User: The target is a bacterial YlxR domain-containing protein.

Target sequence: MAQKLHQPIRMCVVCRERFAQVGLLRLQCRNGKLEPYGKEGRSFYMCRSCIEHKKTPGQLSRQCKSGATVELMNRLKEIIVNDG

Starting antibody Fv: VH: QVQLLESGGKLVKPGGSLRLSCAASGFTFSLYSMIWIRQAPGKGLEWISYISASGKKIIYADSLMGRFTISRDNAKNSLYLQMNSLRTEDTAVYYCARDFGLDKVDGGFVYDVDHWGQGTLVTVSS VL: DIVMTQSPLSLPVTPGEPASISCRSSQSLLHSNGKTSLEWYLQKPGQSPQLLIYLASVRASGVPDRFSGSGSGTDFTLKISRVEAEDAGVYYCMQTRQFPFTFGGGTKVEIK

Modelled complex:
Amino acid sequence: MAQKLHQPIRMCVVCRERFAQVGLLRLQCRNGKLEPYGKEGRSFYMCRSCIEHKKTPGQLSRQCKSGATVELMNRLKEIIVNDG
Amino acid sequence: QVQLLESGGKLVKPGGSLRLSCAASGFTFSLYSMIWIRQAPGKGLEWISYISASGKKIIYADSLMGRFTISRDNAKNSLYLQMNSLRTEDTAVYYCARDFGLDKVDGGFVYDVDHWGQGTLVTVSS
Amino acid sequence: DIVMTQSPLSLPVTPGEPASISCRSSQSLLHSNGKTSLEWYLQKPGQSPQLLIYLASVRASGVPDRFSGSGSGTDFTLKISRVEAEDAGVYYCMQTRQFPFTFGGGTKVEIK
């Protein structure tokens, strides 16, 4: 009796803790720029508490292969702004 | 640590006015929408107002009948509720809460109200 | 408005035993992207509500794994696998699918 359990688990790239995928920010990098995940390409995940984490700029730099950490953080903030 | 602290609750006579404040700290306030919820003594929870991160979108519960005004000052990390023409049924603990938008979908957001303040008591009595 | 109906109103529980709370919505809480805007809160005596579960099934940070949420569409359940004394309080479900956000009437869990 095997039944598929339904909640994919992913690791936050910043704190490296495991969370349900559905509750994570899903992001991608394209040409050194941070974006919300589209429909194709490699994605990575970040939990909401790590938005303010001191290691987040460096981790975004790693993921996007870009040293423009201020620009990456500004882009992250634009992605998560709740203006609706 | 995310912290929300309401203040300004007190005893007010019917017909009076009162302004509540909510001080935010431990997060980037300007990125989040905010809400007010109230709870009458011994009763359940009632959402009463929403304000988007920039303040451009504001929604009120119909039960307020236009008597309350939500506002925010992102430079001061503060949320406000101006309450006018108060009635005894407005007696409640008032909570501010932070709303995190997970996704934009269906003409709005997938909302998640993830942190609440401690509340401030408003009593409307003659 | 989406009406949220909780049952039972009161739930006395023996410590160490499971508990189950039902919440039903008058309309689907499902978004087109598959996410469900249903949250569970615990309000302990004298305290403000605290988030337990969001997206119907995701535990909030710091919430013990004895708490689990399930359901989709209009029928939702919060389960506590082994109730502890600190779990006493009033449990609320809330929908954030559309404005106005609305709460269930609450379920008072008492430890016997």

Advisor: All structures and outcomes here are computed from modelled interfaces, not measured.

User: Number each chain sequentially, and label antibody residues VH or VL, leaving the target's unlabelled. Determine whether predicted binding rises after VH D103R and F109W. VH Asp103 has no steady contact, and VH Phe109 rests against Asn82 and Gly84.

Advisor: Yes, it is predicted to rise, making this mutant the baseline. VH Trp109 adds Asp83, and VH Leu102 now meets Leu25 and Ile80. VH Arg103 makes no steady contact. The larger ring may bury more surface, but neither swap is isolated.

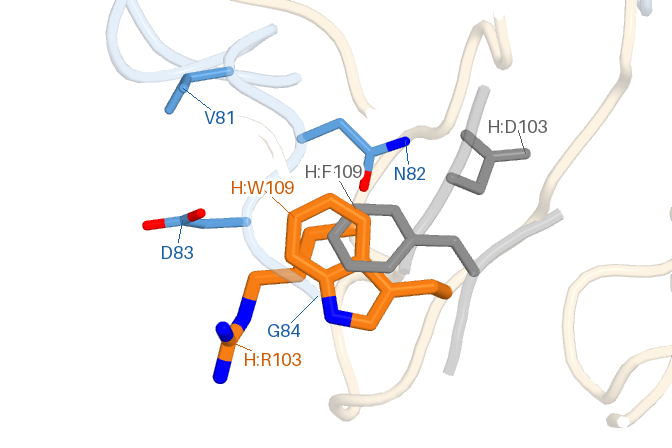
VH F109W and D103R near Val81 to Gly84, with old side chains gray, new ones orange and target residues blue. The close-ups each come from a single predicted structure, whose polar contacts are dashed; the text goes by what most predictions agree on, which may be fewer bonds.

User: Do VH G101S, L102F and V105A with VL K35R strengthen modelled binding? VH Gly101 grazes Ile80 and Asn82, VH Leu102 meets Leu25 and Ile80, VH Val105 lacks steady contact, and VL Lys35 touches Val22.

Advisor: Yes, predicted binding strengthens, and all four carry forward. The pose shifts, with VH Phe102 keeping only Leu25. VL Arg35 hydrogen-bonds to the backbone of Val22 and Leu24, plausibly helped by arginine's multiple donors, though the credit can't be divided.

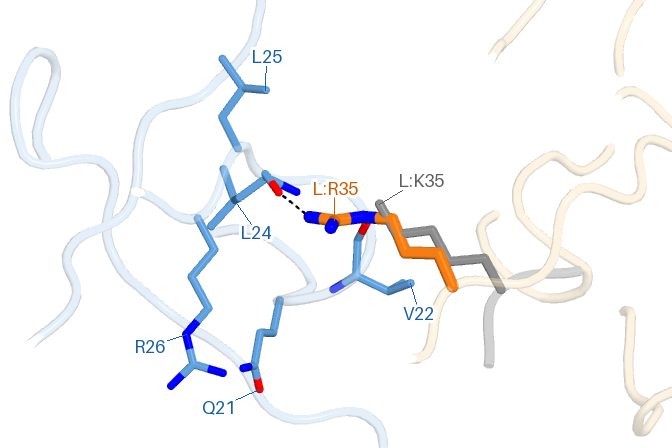
VL K35R near Gln21, Val22 and Leu24.

User: Quick question: are VH I58T, K104I and G108E expected to improve binding? Of the old residues, only VH Lys104 even brushes the target, at Pro36.

Advisor: No, predicted binding stays about the same, so the baseline stands. VH Ile104 also brushes Pro36, and the other two make no steady contact. These positions seem peripheral.

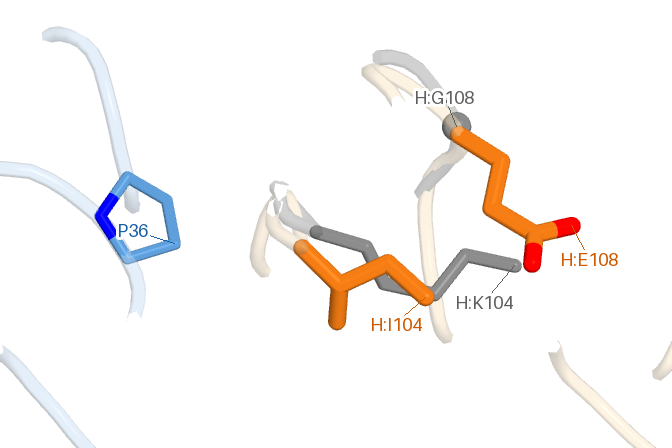
VH K104I and G108E, shown with Pro36.

User: With VH F27Y, L31D, F100L and D112E, should we expect improvement? VH Phe27 grazes Glu52, VH Leu31 touches Lys77, VH Phe100 lies against Leu25, Arg48, Ile51 and Ile80, and VH Asp112 salt-bridges Arg48.

Advisor: No, expect a steep decline. The complex can't be modelled reliably, so new contacts are unknown. Losing the ring from that largely hydrophobic patch is one suspect.

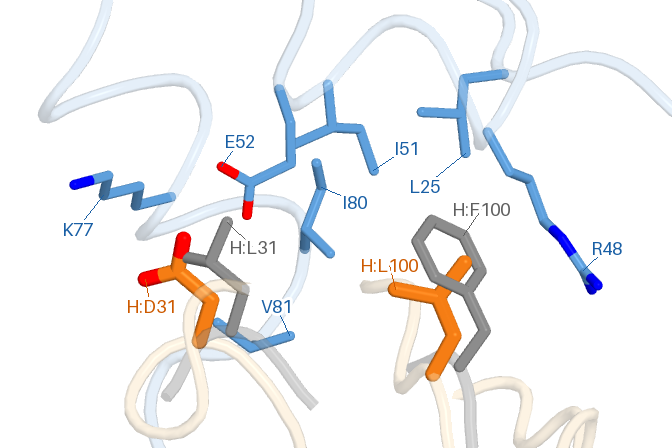
VH F100L and L31D, shown with Leu25, Arg48, Ile51, Lys77 and Ile80.

User: Are VH Y50H, K56R, S101Y and R103Y predicted to bring stronger binding than the baseline's? VH Tyr50 hydrogen-bonds to Asn82, VH Lys56 touches Asp83, and VH Ser101 skims Ile79, Ile80 and Asn82. VH Arg103 now contacts Pro36 and Ile79, bonding backbone to backbone with the latter.

Advisor: No, predicted binding weakens sharply. VH His50 and Arg56 lose hold, VH Tyr101 meets Asn82, and VH Tyr103 keeps only Pro36. Two added rings may crowd the loop away from Ile79.

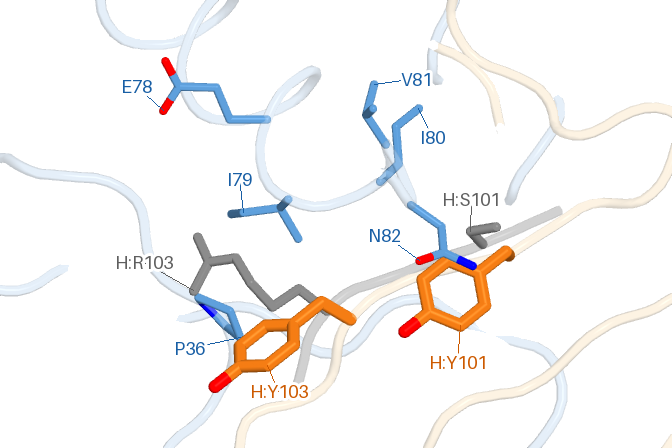
VH R103Y and S101Y near Pro36, Ile79 and Asn82.

User: Any benefit from VH S33G, S101G, R103G and W109Y? VH Ser33 has no steady contact, VH Ser101 and Arg103 sit as before, and VH Trp109 spans Ile79 to Asn82.

Advisor: None, they are a large predicted liability. The pose shifts, VH Tyr109 retains only Asn82, and VH Gly103 loses the Ile79 bond. A smaller ring and a floppier loop could both contribute.

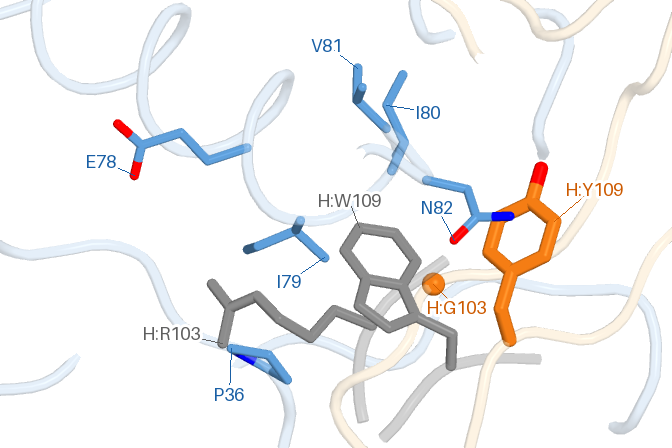
VH W109Y and R103G near Pro36 and Ile79 to Asn82.

User: Determine whether computed binding rises after VH S54R, K104I and V110I. VH Ser54 hydrogen-bonds to Asp83, VH Lys104 brushes Pro36, and VH Val110 has no steady partner.

Advisor: Yes, it rises in the model, giving a new baseline. VH Arg54 salt-bridges Asp83, and VH Ser101 gains a hydrogen bond to Ile80's backbone. The charge pair is the likeliest cause, since neither isoleucine adds contact.

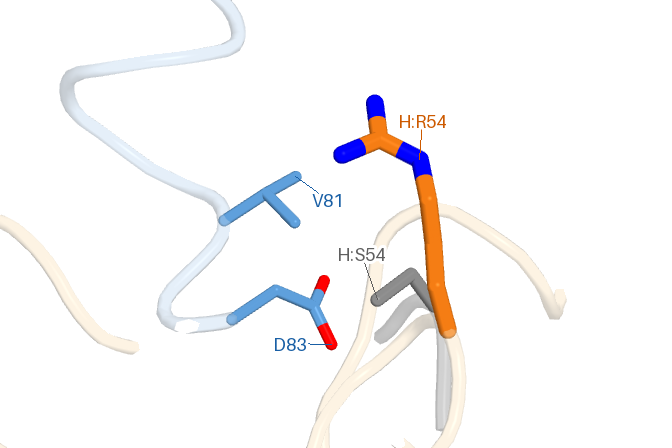
VH S54R beside Val81 and Asp83.

User: Do VH F100W and I104L strengthen modelled binding? VH Phe100 covers Leu25, Arg48, Ile51 and Ile80, while VH Ile104 grazes Pro36.

Advisor: No, predicted binding gets much weaker. VH Trp100 keeps Leu25 and Arg48 but loses both isoleucines, while VH Leu104 still grazes Pro36. Tryptophan may be too bulky to seat in this patch.

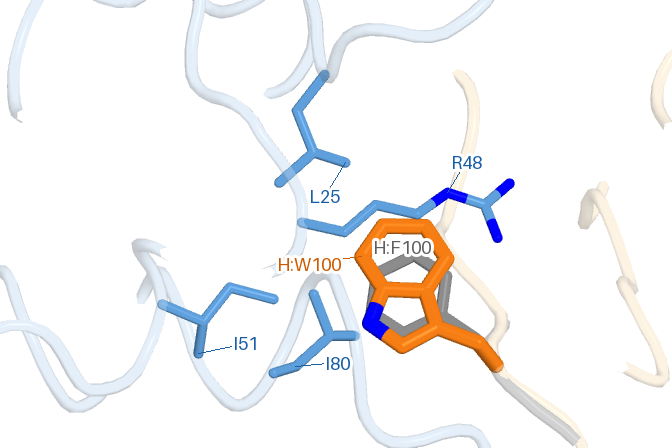
VH F100W with Leu25, Arg48, Ile51 and Ile80.

User: Are VH R103A and D114Y expected to make it bind better? VH Arg103 contacts Pro36 and Ile79, and VH Asp114 just reaches Arg48.

Advisor: No, it is predicted to bind worse. VH Ala103 keeps Ile79 but loses Pro36, and VH Tyr114 makes no steady contact. Shorter reach, or one less acid near Arg48, could explain it.

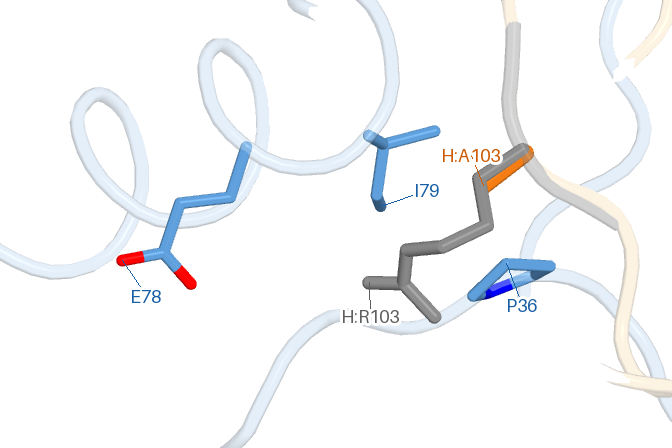
VH R103A near Pro36, Glu78 and Ile79.

User: Should we expect improvement from VH Y50V, F100S, F102L and D114G? VH Tyr50 skims Asn82, VH Phe100 fills its patch, VH Phe102 touches Leu25, and VH Asp114 skims Arg48.

Advisor: No, expect a large decline. VH Ser100 holds only Arg48, VH Leu102 touches Leu25 and Arg48, and the loop's bonds to Ile79 and Ile80 disappear. Serine probably leaves the hydrophobic patch underfilled.

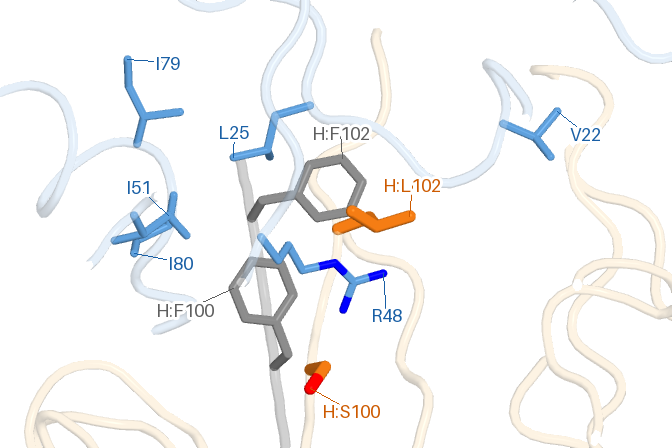
VH F100S and F102L near Leu25, Arg48, Ile51 and Ile80.

User: Do VH R103Q, I104L, G108D and D112S beat the baseline? VH Arg103 contacts Pro36 and Ile79, VH Ile104 grazes Pro36, VH Gly108 lacks steady contact, and VH Asp112 salt-bridges Arg48.

Advisor: No, modelled binding weakens. VH Gln103 loses Pro36, as alanine does, and VH Ser112 offers Arg48 a hydrogen bond without the opposite charge. Either loss may matter.

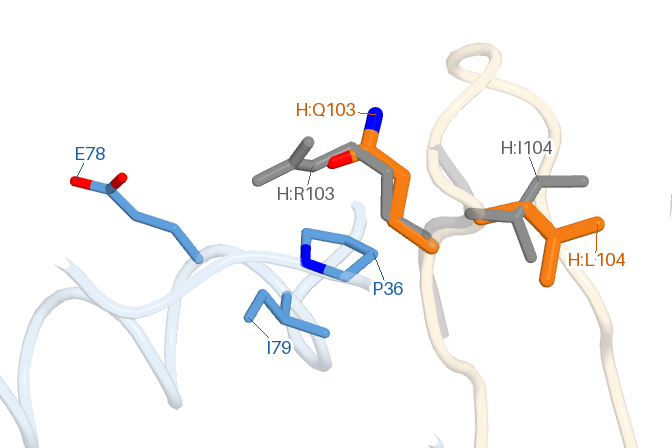
VH R103Q and I104L near Pro36 and Ile79.

User: Any benefit from VH T28D and F100Q with VL S57K? VH Thr28 hydrogen-bonds to Glu52, VH Phe100 fills its patch, and VL Ser57 skims Gln7 and Val22.

Advisor: None, the predicted loss is large. VL Lys57 sits closer against both partners, but VH Gln100 keeps only Arg48, and the VH Asp112 salt bridge breaks. Glutamine probably suits the patch poorly, and VH Asp28 puts like charge beside Glu52.

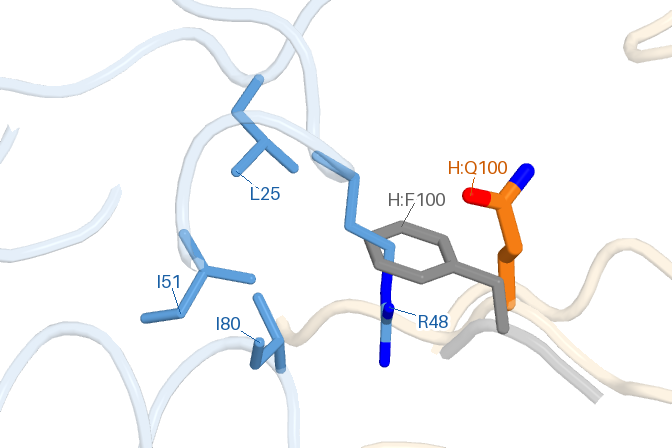
VH F100Q with Leu25, Arg48, Ile51 and Ile80.

User: Determine whether predicted binding rises after VH R54S, W109Y and D112S. VH Arg54 salt-bridges Asp83, VH Trp109 spans Ile79 to Asn82, and VH Asp112 salt-bridges Arg48.

Advisor: No, predicted binding falls steeply. Both salt bridges give way to hydrogen bonds, and VH Tyr109 again holds only Asn82. The three losses probably add up.

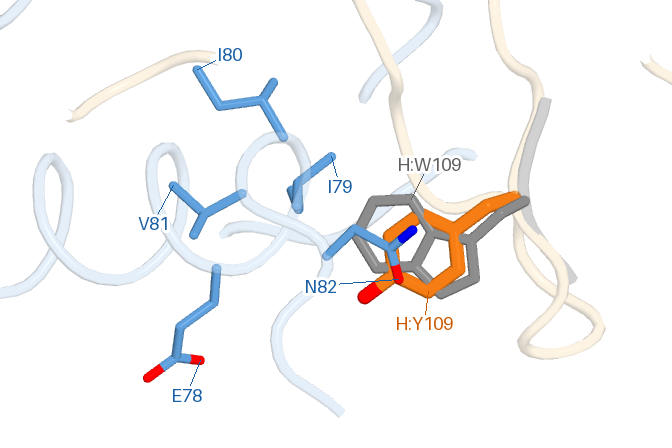
VH W109Y beside Glu78 to Asn82.

User: Do VH S52G, F102T, A105R and D114E strengthen computed binding? VH Ser52 hydrogen-bonds to Asn82 and Asp83, VH Phe102 touches Leu25, VH Ala105 skims Pro36 to Gly38, and VH Asp114 skims Arg48.

Advisor: No, predicted binding gets weaker, despite salt bridges from VH Arg105 to Glu35 and VH Glu114 to Arg48. VH Gly52 loses the serine's bonds, VH Phe100 loses Ile80, and VH Arg105 nears the like-charged Arg30. These costs may outweigh the gains.

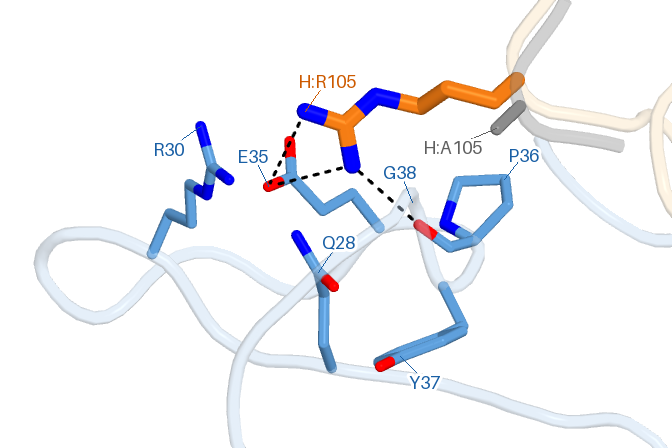
VH A105R near Arg30, Glu35, Pro36 and Gly38.

User: Are VH A53G and A105S expected to make it bind better? VH Ala53 rests on Val81, and VH Ala105 skims Pro36 to Gly38.

Advisor: No, predicted binding stays about level, and the baseline stands. VH Ser105 hydrogen-bonds to Tyr37's backbone, while VH Gly53 only brushes Val81 and Asp83. A small gain and loss may cancel.

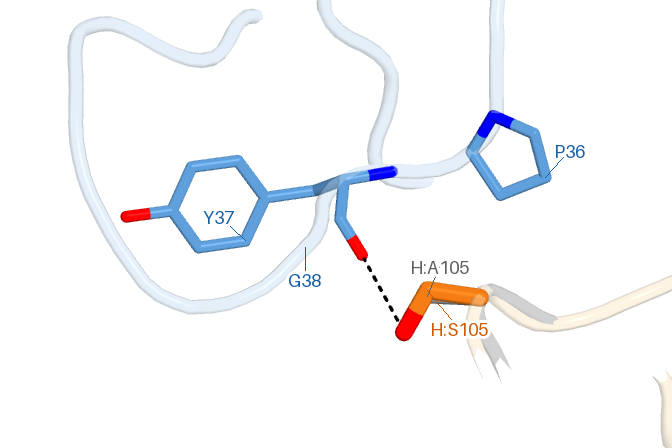
VH A105S beside Pro36, Tyr37 and Gly38.

User: Should we expect improvement from VH D112Y with VL L55N? VH Asp112 salt-bridges Arg48, and VL Leu55 touches Val22.

Advisor: No, expect a severe decline. VH Tyr112 leaves Arg48 to bond with Val22's backbone, and VL Tyr54 loses Arg48 too. VL Asn55 still touches Val22 but is polar. The lost charge pair is a likely contributor.

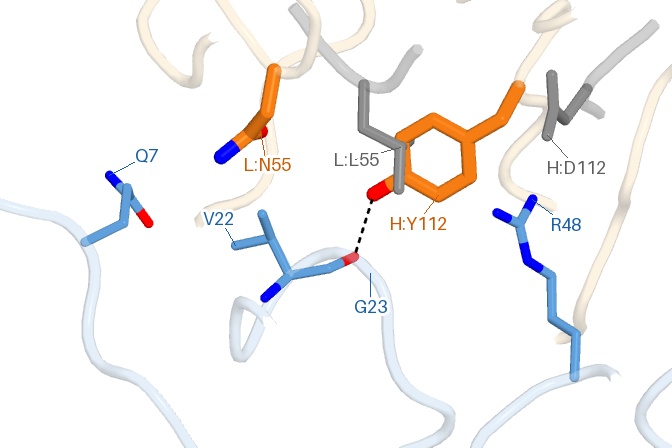
VL L55N and VH D112Y near Val22 and Arg48.

User: Which design is best overall, and what does this target want?

Advisor: The seventh mutant, predicted to bind far better than the start. It carries VH S54R, G101S, L102F, D103R, K104I, V105A, F109W and V110I, plus VL K35R.

Final design: VH: QVQLLESGGKLVKPGGSLRLSCAASGFTFSLYSMIWIRQAPGKGLEWISYISARGKKIIYADSLMGRFTISRDNAKNSLYLQMNSLRTEDTAVYYCARDFSFRIADGGWIYDVDHWGQGTLVTVSS VL: DIVMTQSPLSLPVTPGEPASISCRSSQSLLHSNGRTSLEWYLQKPGQSPQLLIYLASVRASGVPDRFSGSGSGTDFTLKISRVEAEDAGVYYCMQTRQFPFTFGGGTKVEIK

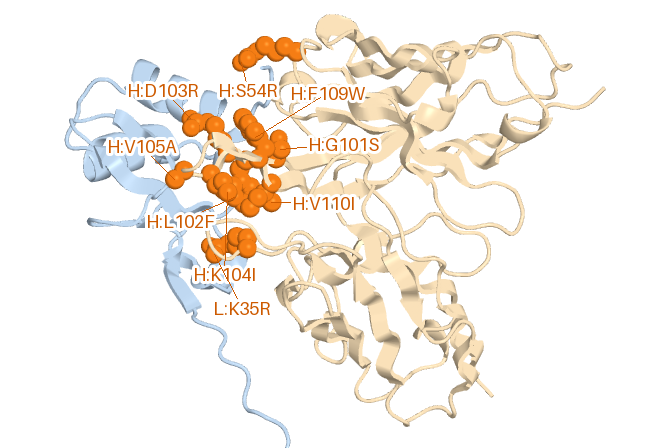
The final complex, with the target pale blue, the antibody pale orange and side chains that differ from the start as orange spheres.

Because the swaps come in groups, each preference is an inference. The predictions favor VH Phe100 against Leu25, Arg48, Ile51 and Ile80, VH Trp109 along Ile79 to Asn82, and VH Arg103 reaching Pro36 while its backbone bonds to Ile79. They favor opposite charges at VH Arg54 for Asp83 and VH Asp112 for Arg48, plus hydrogen-bond donors at VH Ser52 for Asn82 and Asp83, and at VL Arg35 for the backbone around Val22.

VH positions 58, 104 and 108 look more tolerant. The predictions argue against resizing VH Phe100 or making it polar, shrinking VH Trp109, replacing VH Arg103, or giving up either charge pair.